Variants of a minibinder against a muconolactone isomerase domain

The starting design is a 76-residue minibinder that lays two helices against a helical patch of its target, a bacterial muconolactone isomerase domain-containing protein. Nothing here is measured: structures and outcomes alike are computed predictions.

Target: MQFLTLTRRQTDSFAGAEFAARMDEEVEQARALYGQGFIRQIWHRCDVEGACILIEADCEANVREKLNTLPLFQAGMLDVSIIPLKPYAGFSAQRAPERVAATRRVSRA

Starting design: MNYDNYDELTPYQRLSEEGMFLWFFQYYQEELFKHIDEYESGESGLSDKAYEANYEMLYDKMMKYQRLYEDYVRRR

Computed backbone of the complex, before any changes:
Amino acid sequence: MQFLTLTRRQTDSFAGAEFAARMDEEVEQARALYGQGFIRQIWHRCDVEGACILIEADCEANVREKLNTLPLFQAGMLDVSIIPLKPYAGFSAQRAPERVAATRRVSRA
Amino acid sequence: MNYDNYDELTPYQRLSEEGMFLWFFQYYQEELFKHIDEYESGESGLSDKAYEANYEMLYDKMMKYQRLYEDYVRRR
């Protein structure tokens, strides 16, 4: 199951140097989580100081558990939103009934 | 289902030890300069003591990765 995690750095509560103090360990752990297949992709956000993380996990509790191995998460230095994802319906072979009223009238047999 | 890059490293995970040391050196150098600029402009809002403590931390990390990089290159 996939999740999109949005983070925002709490820059009002923590100085830039406090983030930097943890950055080398943050990168090392993010690399480990990527190698495990937990982090599928990670980006820096252009709208705020933060990250966008595509995650593969069984449930939200597992997402939170693994994210808490990252120094910035452990230290409570981020605002975190976790968004569960499902496949885009437009790529599915499954269709919503279209024109049900019209097809019902035609297909009465 | 095709999962691109599931077993592949990201660009920063593909860095050798040499590349990682250089990357961290450059990162902490940039953070040190940013820290100085923010303090001198008044944007940081830090006390002189907090500024000096953070300066020392960033400088020490920058120098750590500089030494690791230089030691690694010399041993090649």

Residues belong to the binder unless marked as the target's. On the first helix, Met20, Phe24 and Tyr27 together cover target Ala20, Met23, Asp24, Val27 and Arg31. On the second, Asn54 and Met57 rest on target Ala17. Target Asp24 takes hydrogen bonds from Tyr28 and Tyr65 and forms a salt bridge with Lys61.

(1) Q: Gln13, on the first helix, has no steady target contact. Does the p.Gln13Tyr variant hold on more tightly? A: Seemingly yes, by prediction, and it becomes the running best. Tyr13 also lacks a steady partner, but the binder shifts: Arg14 hydrogen-bonds to target Tyr34, and Met57 leaves target Ala17. The benefit is probably indirect.

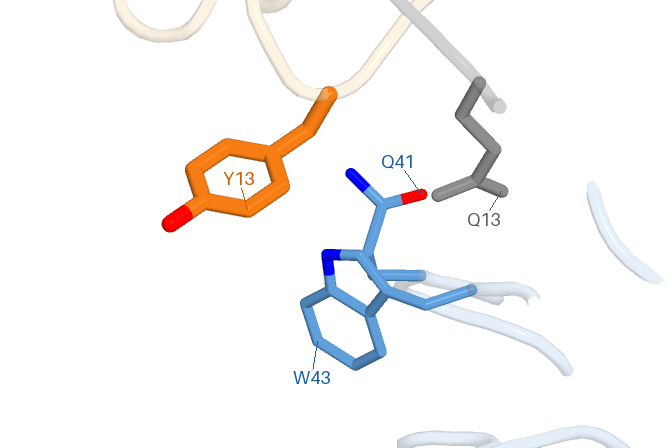
p.Gln13Tyr overlaid near target Gln41 and Trp43, with the old side chain gray, the new orange and target residues blue. Throughout, dashed lines are the polar contacts of just the one model drawn; only those that persist from model to model count as bonds in the text.

(2) Q: Tyr13 and Glu17 lack steady contacts, while Asn54 touches target Ala17. Would p.Tyr13Gln, p.Glu17Tyr and p.Asn54Asp strengthen the grip? A: Yes, predicted binding strengthens, and this becomes the running best, with Gln13 restored. The binder shifts, Tyr17 and Ser16 engage target Arg31, and Asp54 stays on target Ala17. A ring against arginine may help, but no mutation can be credited alone.

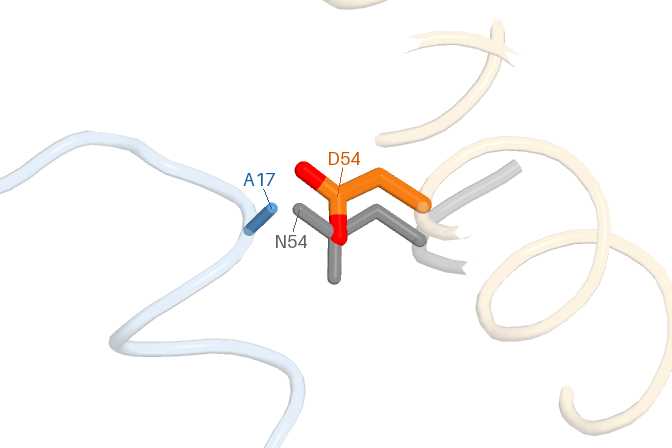
p.Asn54Asp beside target Ala17.

(3) Q: Tyr17 meets target Arg31, Phe24 covers target Met23, Asp24 and Val27, and Tyr65 hydrogen-bonds to that aspartate. Do p.Tyr17Lys, p.Phe24Gln and p.Tyr65Ala disrupt association? A: Yes, modelled association is severely disrupted. No reliable placement emerges, perhaps because losing three rings removes too much packing surface.

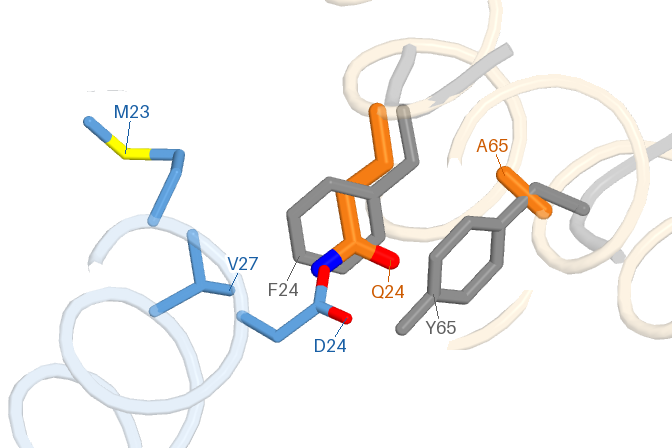
p.Phe24Gln and p.Tyr65Ala with target Met23, Asp24 and Val27.

(4) Q: Asp54, on the second helix, rests on target Ala17. Quick check on p.Asp54Lys: gain, loss, or wash? A: A large predicted loss. Lys54 finds no lasting contact, the binder moves, and Tyr17 trades target Arg31 for Glu28. Asparagine and aspartate both fit here, so lysine's length or positive charge may be responsible.

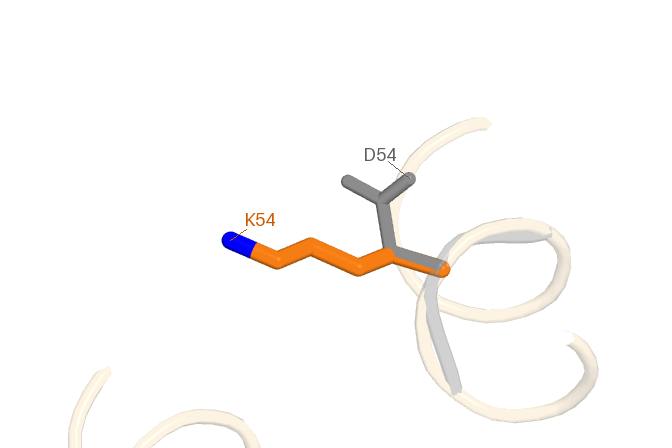
p.Asp54Lys, with the old binder laid onto the new pose.

(5) Q: Tyr65, on the second helix, touches and hydrogen-bonds to target Asp24. Does the p.Tyr65Phe variant hold on more tightly? A: Seemingly not; its predicted grip stays similar, and the running best keeps tyrosine. Phe65 loses the bond but still touches target Asp24, against which Tyr28 now also packs. The hydroxyl appears dispensable.

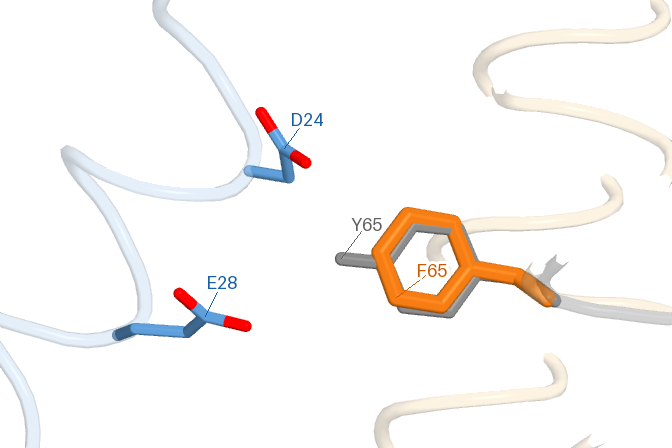
p.Tyr65Phe overlaid beside target Asp24 and Glu28.

(6) Q: Met1, in a loop, contacts target Glu28, Trp23 touches target Met23, and Met57 covers target Ala17, Ala20 and Ala21. Would p.Met1Arg, p.Trp23Phe and p.Met57Ala strengthen the grip? A: No, the computed grip weakens greatly. The binder shifts and Arg1 forms salt bridges with target Glu25 and Glu28, but Phe23 and Ala57 lose steady contact. The new charge pairs apparently cannot replace nonpolar packing.

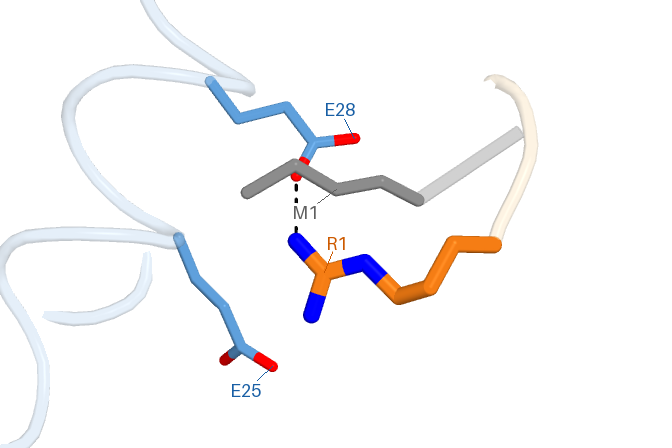
p.Met1Arg overlaid beside target Glu25 and Glu28.

(7) Q: Tyr27, on the first helix, lies against target Ala20 and Met23. Does p.Tyr27Leu disrupt association? A: Yes, predicted association weakens. Leu27 keeps only target Met23, and Lys61 loses its hydrogen bond to the backbone of target Ala20. Leucine may be too short to span the patch.

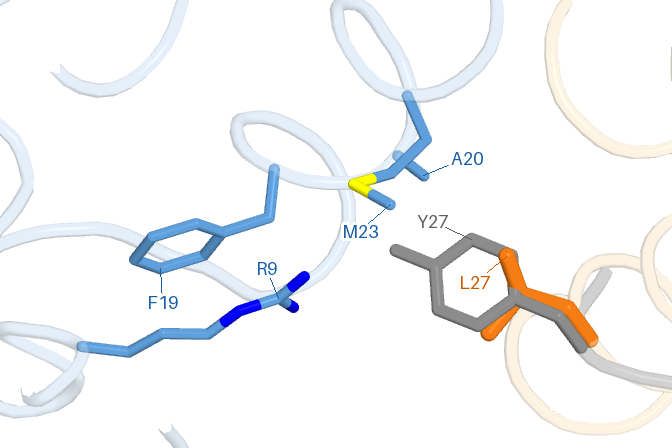
p.Tyr27Leu with target Arg9, Phe19, Ala20 and Met23.

(8) Q: With Tyr27 again on target Ala20 and Met23, is p.Tyr27Trp a gain, loss, or wash? A: A large computed loss. Trp27 keeps both partners, although Trp23 comes off target Met23. The bigger ring may crowd its neighbour, but the contacts do not explain so steep a drop.

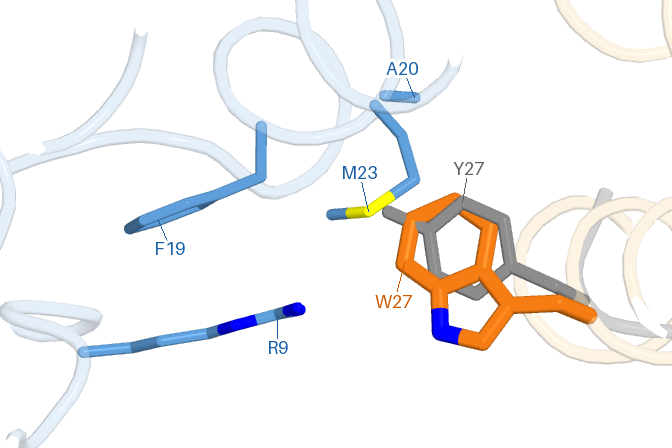
p.Tyr27Trp with target Arg9, Phe19, Ala20 and Met23.

(9) Q: Ser16 and Tyr65 hydrogen-bond to target Arg31 and Asp24 respectively, and Phe24 covers target Met23, Asp24 and Val27. Does the variant with p.Ser16Leu, p.Phe24Tyr and p.Tyr65Phe hold on more tightly? A: Seemingly not; its modelled grip loosens sharply. Leu16 only grazes target Arg31, while Tyr24 leaves target Met23 and hydrogen-bonds to target Glu28. Since p.Tyr65Phe alone is about neutral, the cost probably involves position 16, 24 or both.

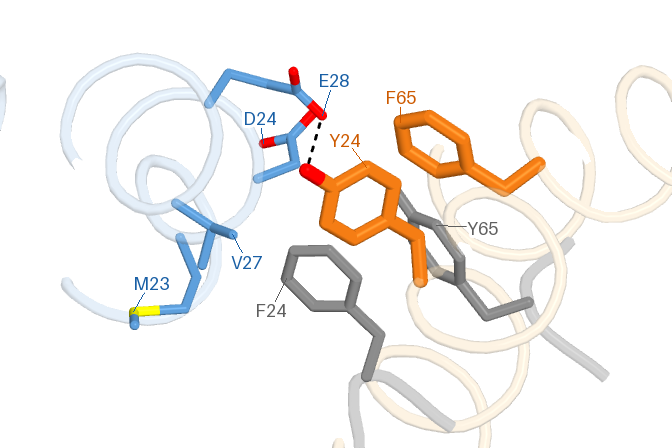
p.Phe24Tyr and p.Tyr65Phe with target Met23, Asp24, Val27 and Glu28.

(10) Q: Would p.Tyr27Ile, replacing the ring on target Ala20 and Met23, strengthen the grip? A: No, it weakens the predicted grip. Ile27 makes no steady target contact, and Tyr17 leaves target Arg31. Like leucine, isoleucine probably lacks tyrosine's reach, and its branching near the backbone suits helices less well.

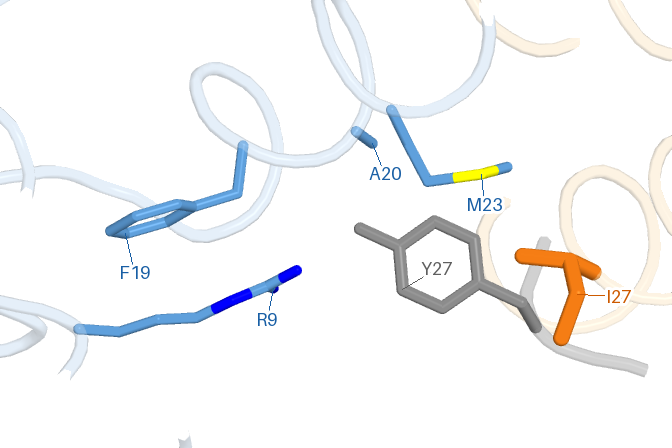
p.Tyr27Ile with target Arg9, Phe19, Ala20 and Met23.

(11) Q: Phe24 covers target Met23, Asp24 and Val27, while Lys61 and Lys64 form salt bridges with that aspartate. Do p.Phe24Tyr, p.Lys61Ala and p.Lys64Gly disrupt association? A: Yes, computed association suffers badly. The binder's position becomes uncertain. Removing two positive charges beside an aspartate is a plausible cause, though glycine may also loosen the helix and Tyr24 may contribute.

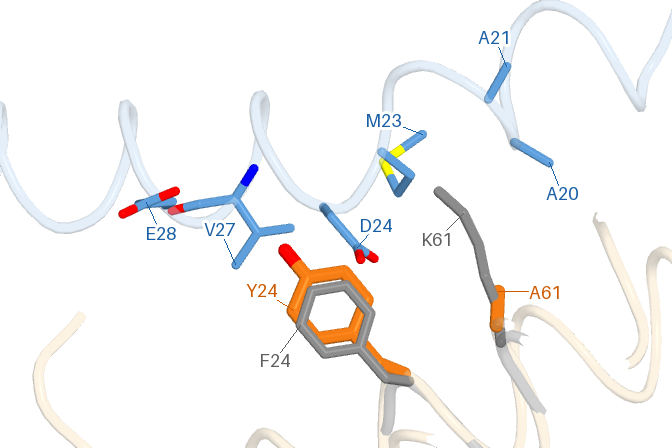
p.Phe24Tyr and p.Lys61Ala laid onto the earlier pose, near target Ala20, Asp24 and Val27.

(12) Q: Tyr28, on the first helix, touches target Ala20 and hydrogen-bonds to the side chain and backbone of target Asp24. Quick check on p.Tyr28Pro: gain, loss, or wash? A: A heavy predicted loss. No dependable complex emerges. Proline cannot make those bonds and tends to kink helices; either could explain the result.

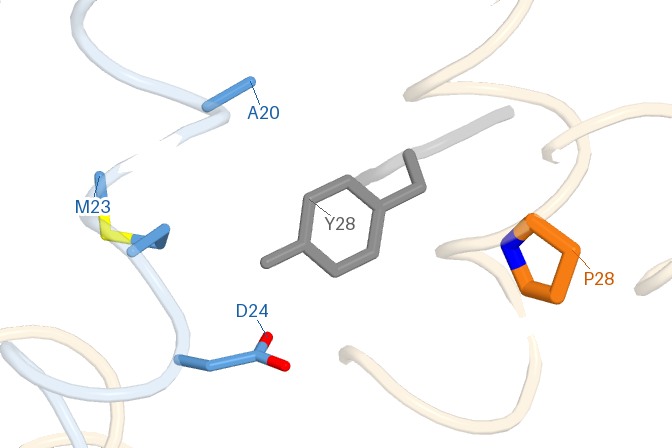
p.Tyr28Pro laid onto the earlier pose, near target Ala20, Met23 and Asp24.

(13) Q: Met1 contacts target Glu28, Tyr27 spans target Ala20 and Met23, and Leu58 brushes target Ala20. Does the variant with p.Met1Gln, p.Tyr27Glu and p.Leu58Ile hold on more tightly? A: Seemingly not; its expected grip is far looser. Gln1 scarcely reaches target Glu28, Glu27 keeps only target Met23, and Ile58 meets target Ala17. A charge on this nonpolar patch may be costly, though its effect is not isolated.

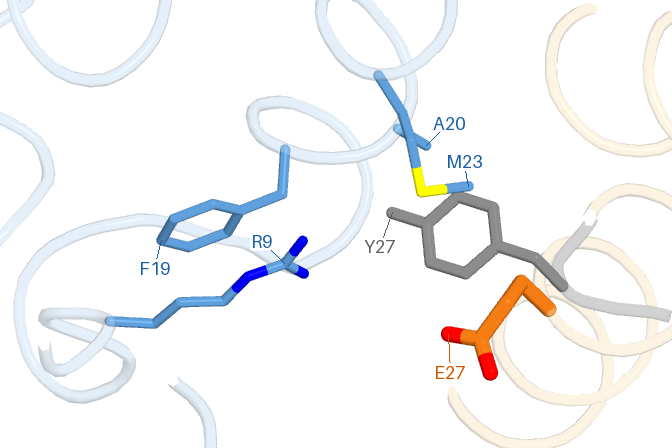
p.Tyr27Glu with target Arg9, Phe19, Ala20 and Met23.

(14) Q: Ser16 hydrogen-bonds to target Arg31, while Tyr28 and Lys61 both engage target Ala20 and Asp24. Would p.Ser16Gln, p.Tyr28Ile and p.Lys61Ile strengthen the grip? A: No, predicted binding is much weaker. The binder cannot be placed with confidence. Isoleucine side chains offer neither hydrogen bonds nor charge, which probably leaves target Asp24 short of partners.

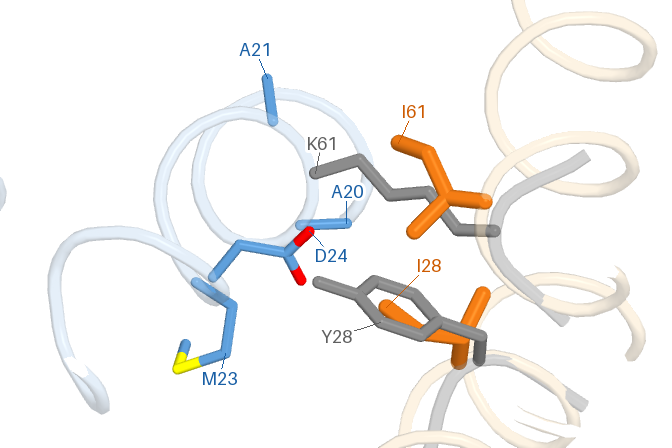
p.Tyr28Ile and p.Lys61Ile laid onto the earlier pose, near target Ala20, Ala21, Met23 and Asp24.

(15) Q: Tyr17, on the first helix, leans on target Arg31. Does p.Tyr17Leu disrupt association? A: No, modelled association is promoted, and this becomes the running best. Leu17 has no steady partner, but Met20 and Phe24 gain target Glu28 while losing target Val27 and Met23 respectively. Tyr28 adds a hydrogen bond to the backbone of target Ala20. Leucine may help indirectly, by favoring the helix or letting neighbours settle.

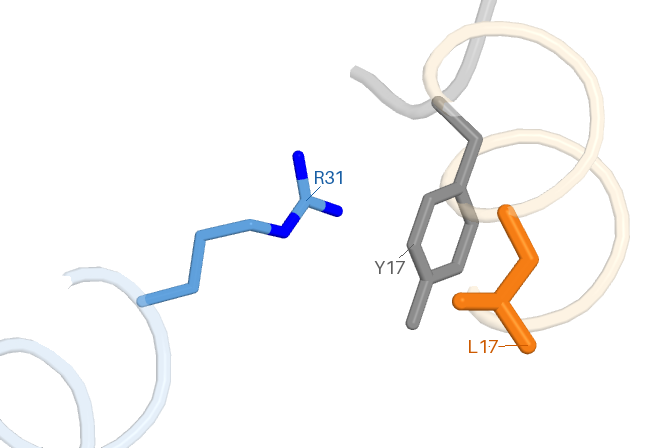
p.Tyr17Leu beside target Arg31.

(16) Q: Tyr28 hydrogen-bonds to target Ala20 and Asp24, Met57 covers target Ala17 and Ala21, and Lys61 pairs with target Asp24. Are p.Tyr28Val, p.Met57Trp and p.Lys61Met together a gain, loss, or wash? A: A large predicted loss. No convincing arrangement appears. Removing two polar partners of target Asp24 likely hurts, and tryptophan may crowd the alanines.

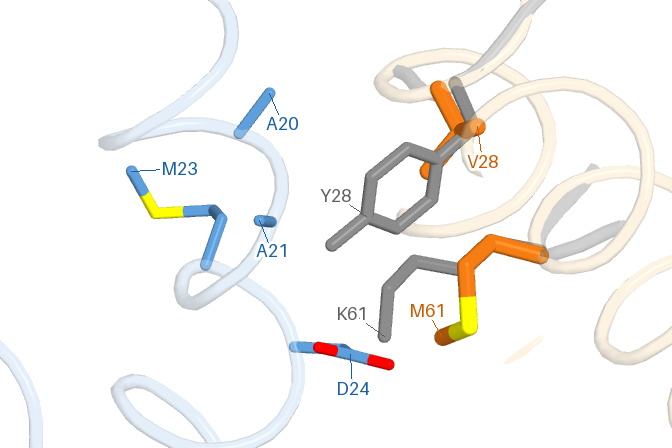
p.Tyr28Val and p.Lys61Met laid onto the earlier pose, near target Ala20, Ala21, Met23 and Asp24.

(17) Q: Phe24 covers target Asp24, Val27 and Glu28, Tyr27 spans target Ala20 and Met23, and Lys61 pairs with target Asp24. Does the variant with p.Phe24His, p.Tyr27Leu and p.Lys61His hold on more tightly? A: Seemingly not; its computed grip loosens greatly. Its placement is unresolved. Leu27 is unfavorable alone in variant 7, and histidine, mostly uncharged yet polar, probably substitutes poorly for both lysine and phenylalanine.

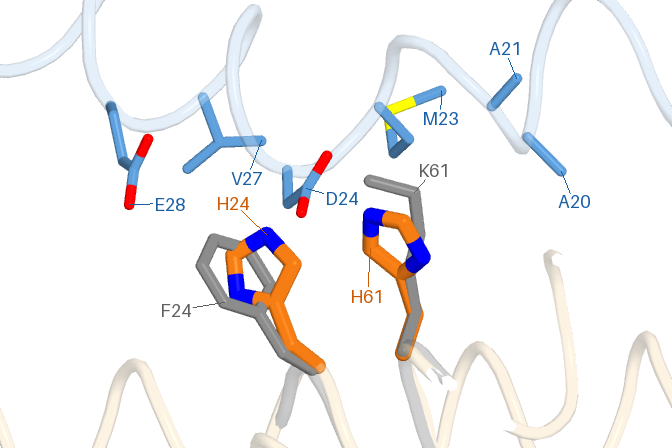
p.Lys61His and p.Phe24His laid onto the earlier pose, near target Ala21, Asp24, Val27 and Glu28.

The best design overall is variant 15, which differs from the start by p.Glu17Leu and p.Asn54Asp. It is predicted to bind far better than the start, with a confidently modelled interface.

Final design: MNYDNYDELTPYQRLSLEGMFLWFFQYYQEELFKHIDEYESGESGLSDKAYEADYEMLYDKMMKYQRLYEDYVRRR

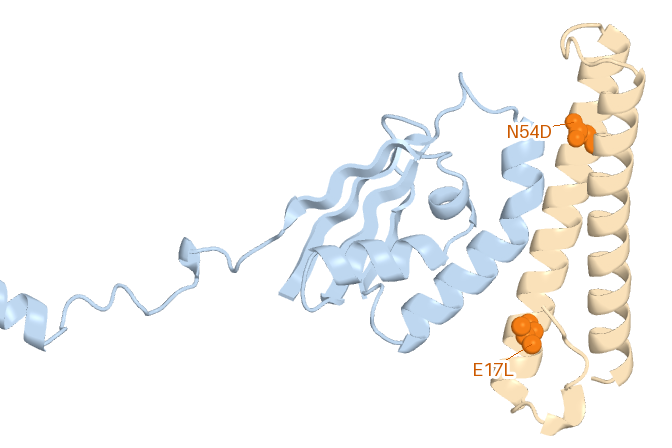
The whole final complex, with the target pale blue, the binder pale orange and side chains that differ from the start as orange spheres.

What does this target want from a binder? The predictions favor surrounding target Asp24 with a hydrogen-bonding Tyr28, a positive Lys61 and a ring at 65, whose hydroxyl seems optional. Alongside, they favor nonpolar cover: Phe24 on target Val27, Tyr27 across target Ala20 and Met23, and Met57 on target Ala17 and Ala21. Ser16 and Met20 engage target Arg31, while Met1 and Tyr3 meet target Glu28. Support for Ser16, Phe24, Met57 and Lys61 comes only from their contacts and from combined mutations.

The predictions also favor leucine at 17, despite its lack of steady contact, and a short side chain such as aspartate at 54. They disfavor lysine at 54, proline at 28, aliphatic or bulkier replacements for Tyr27, and combinations that strip polar partners from target Asp24.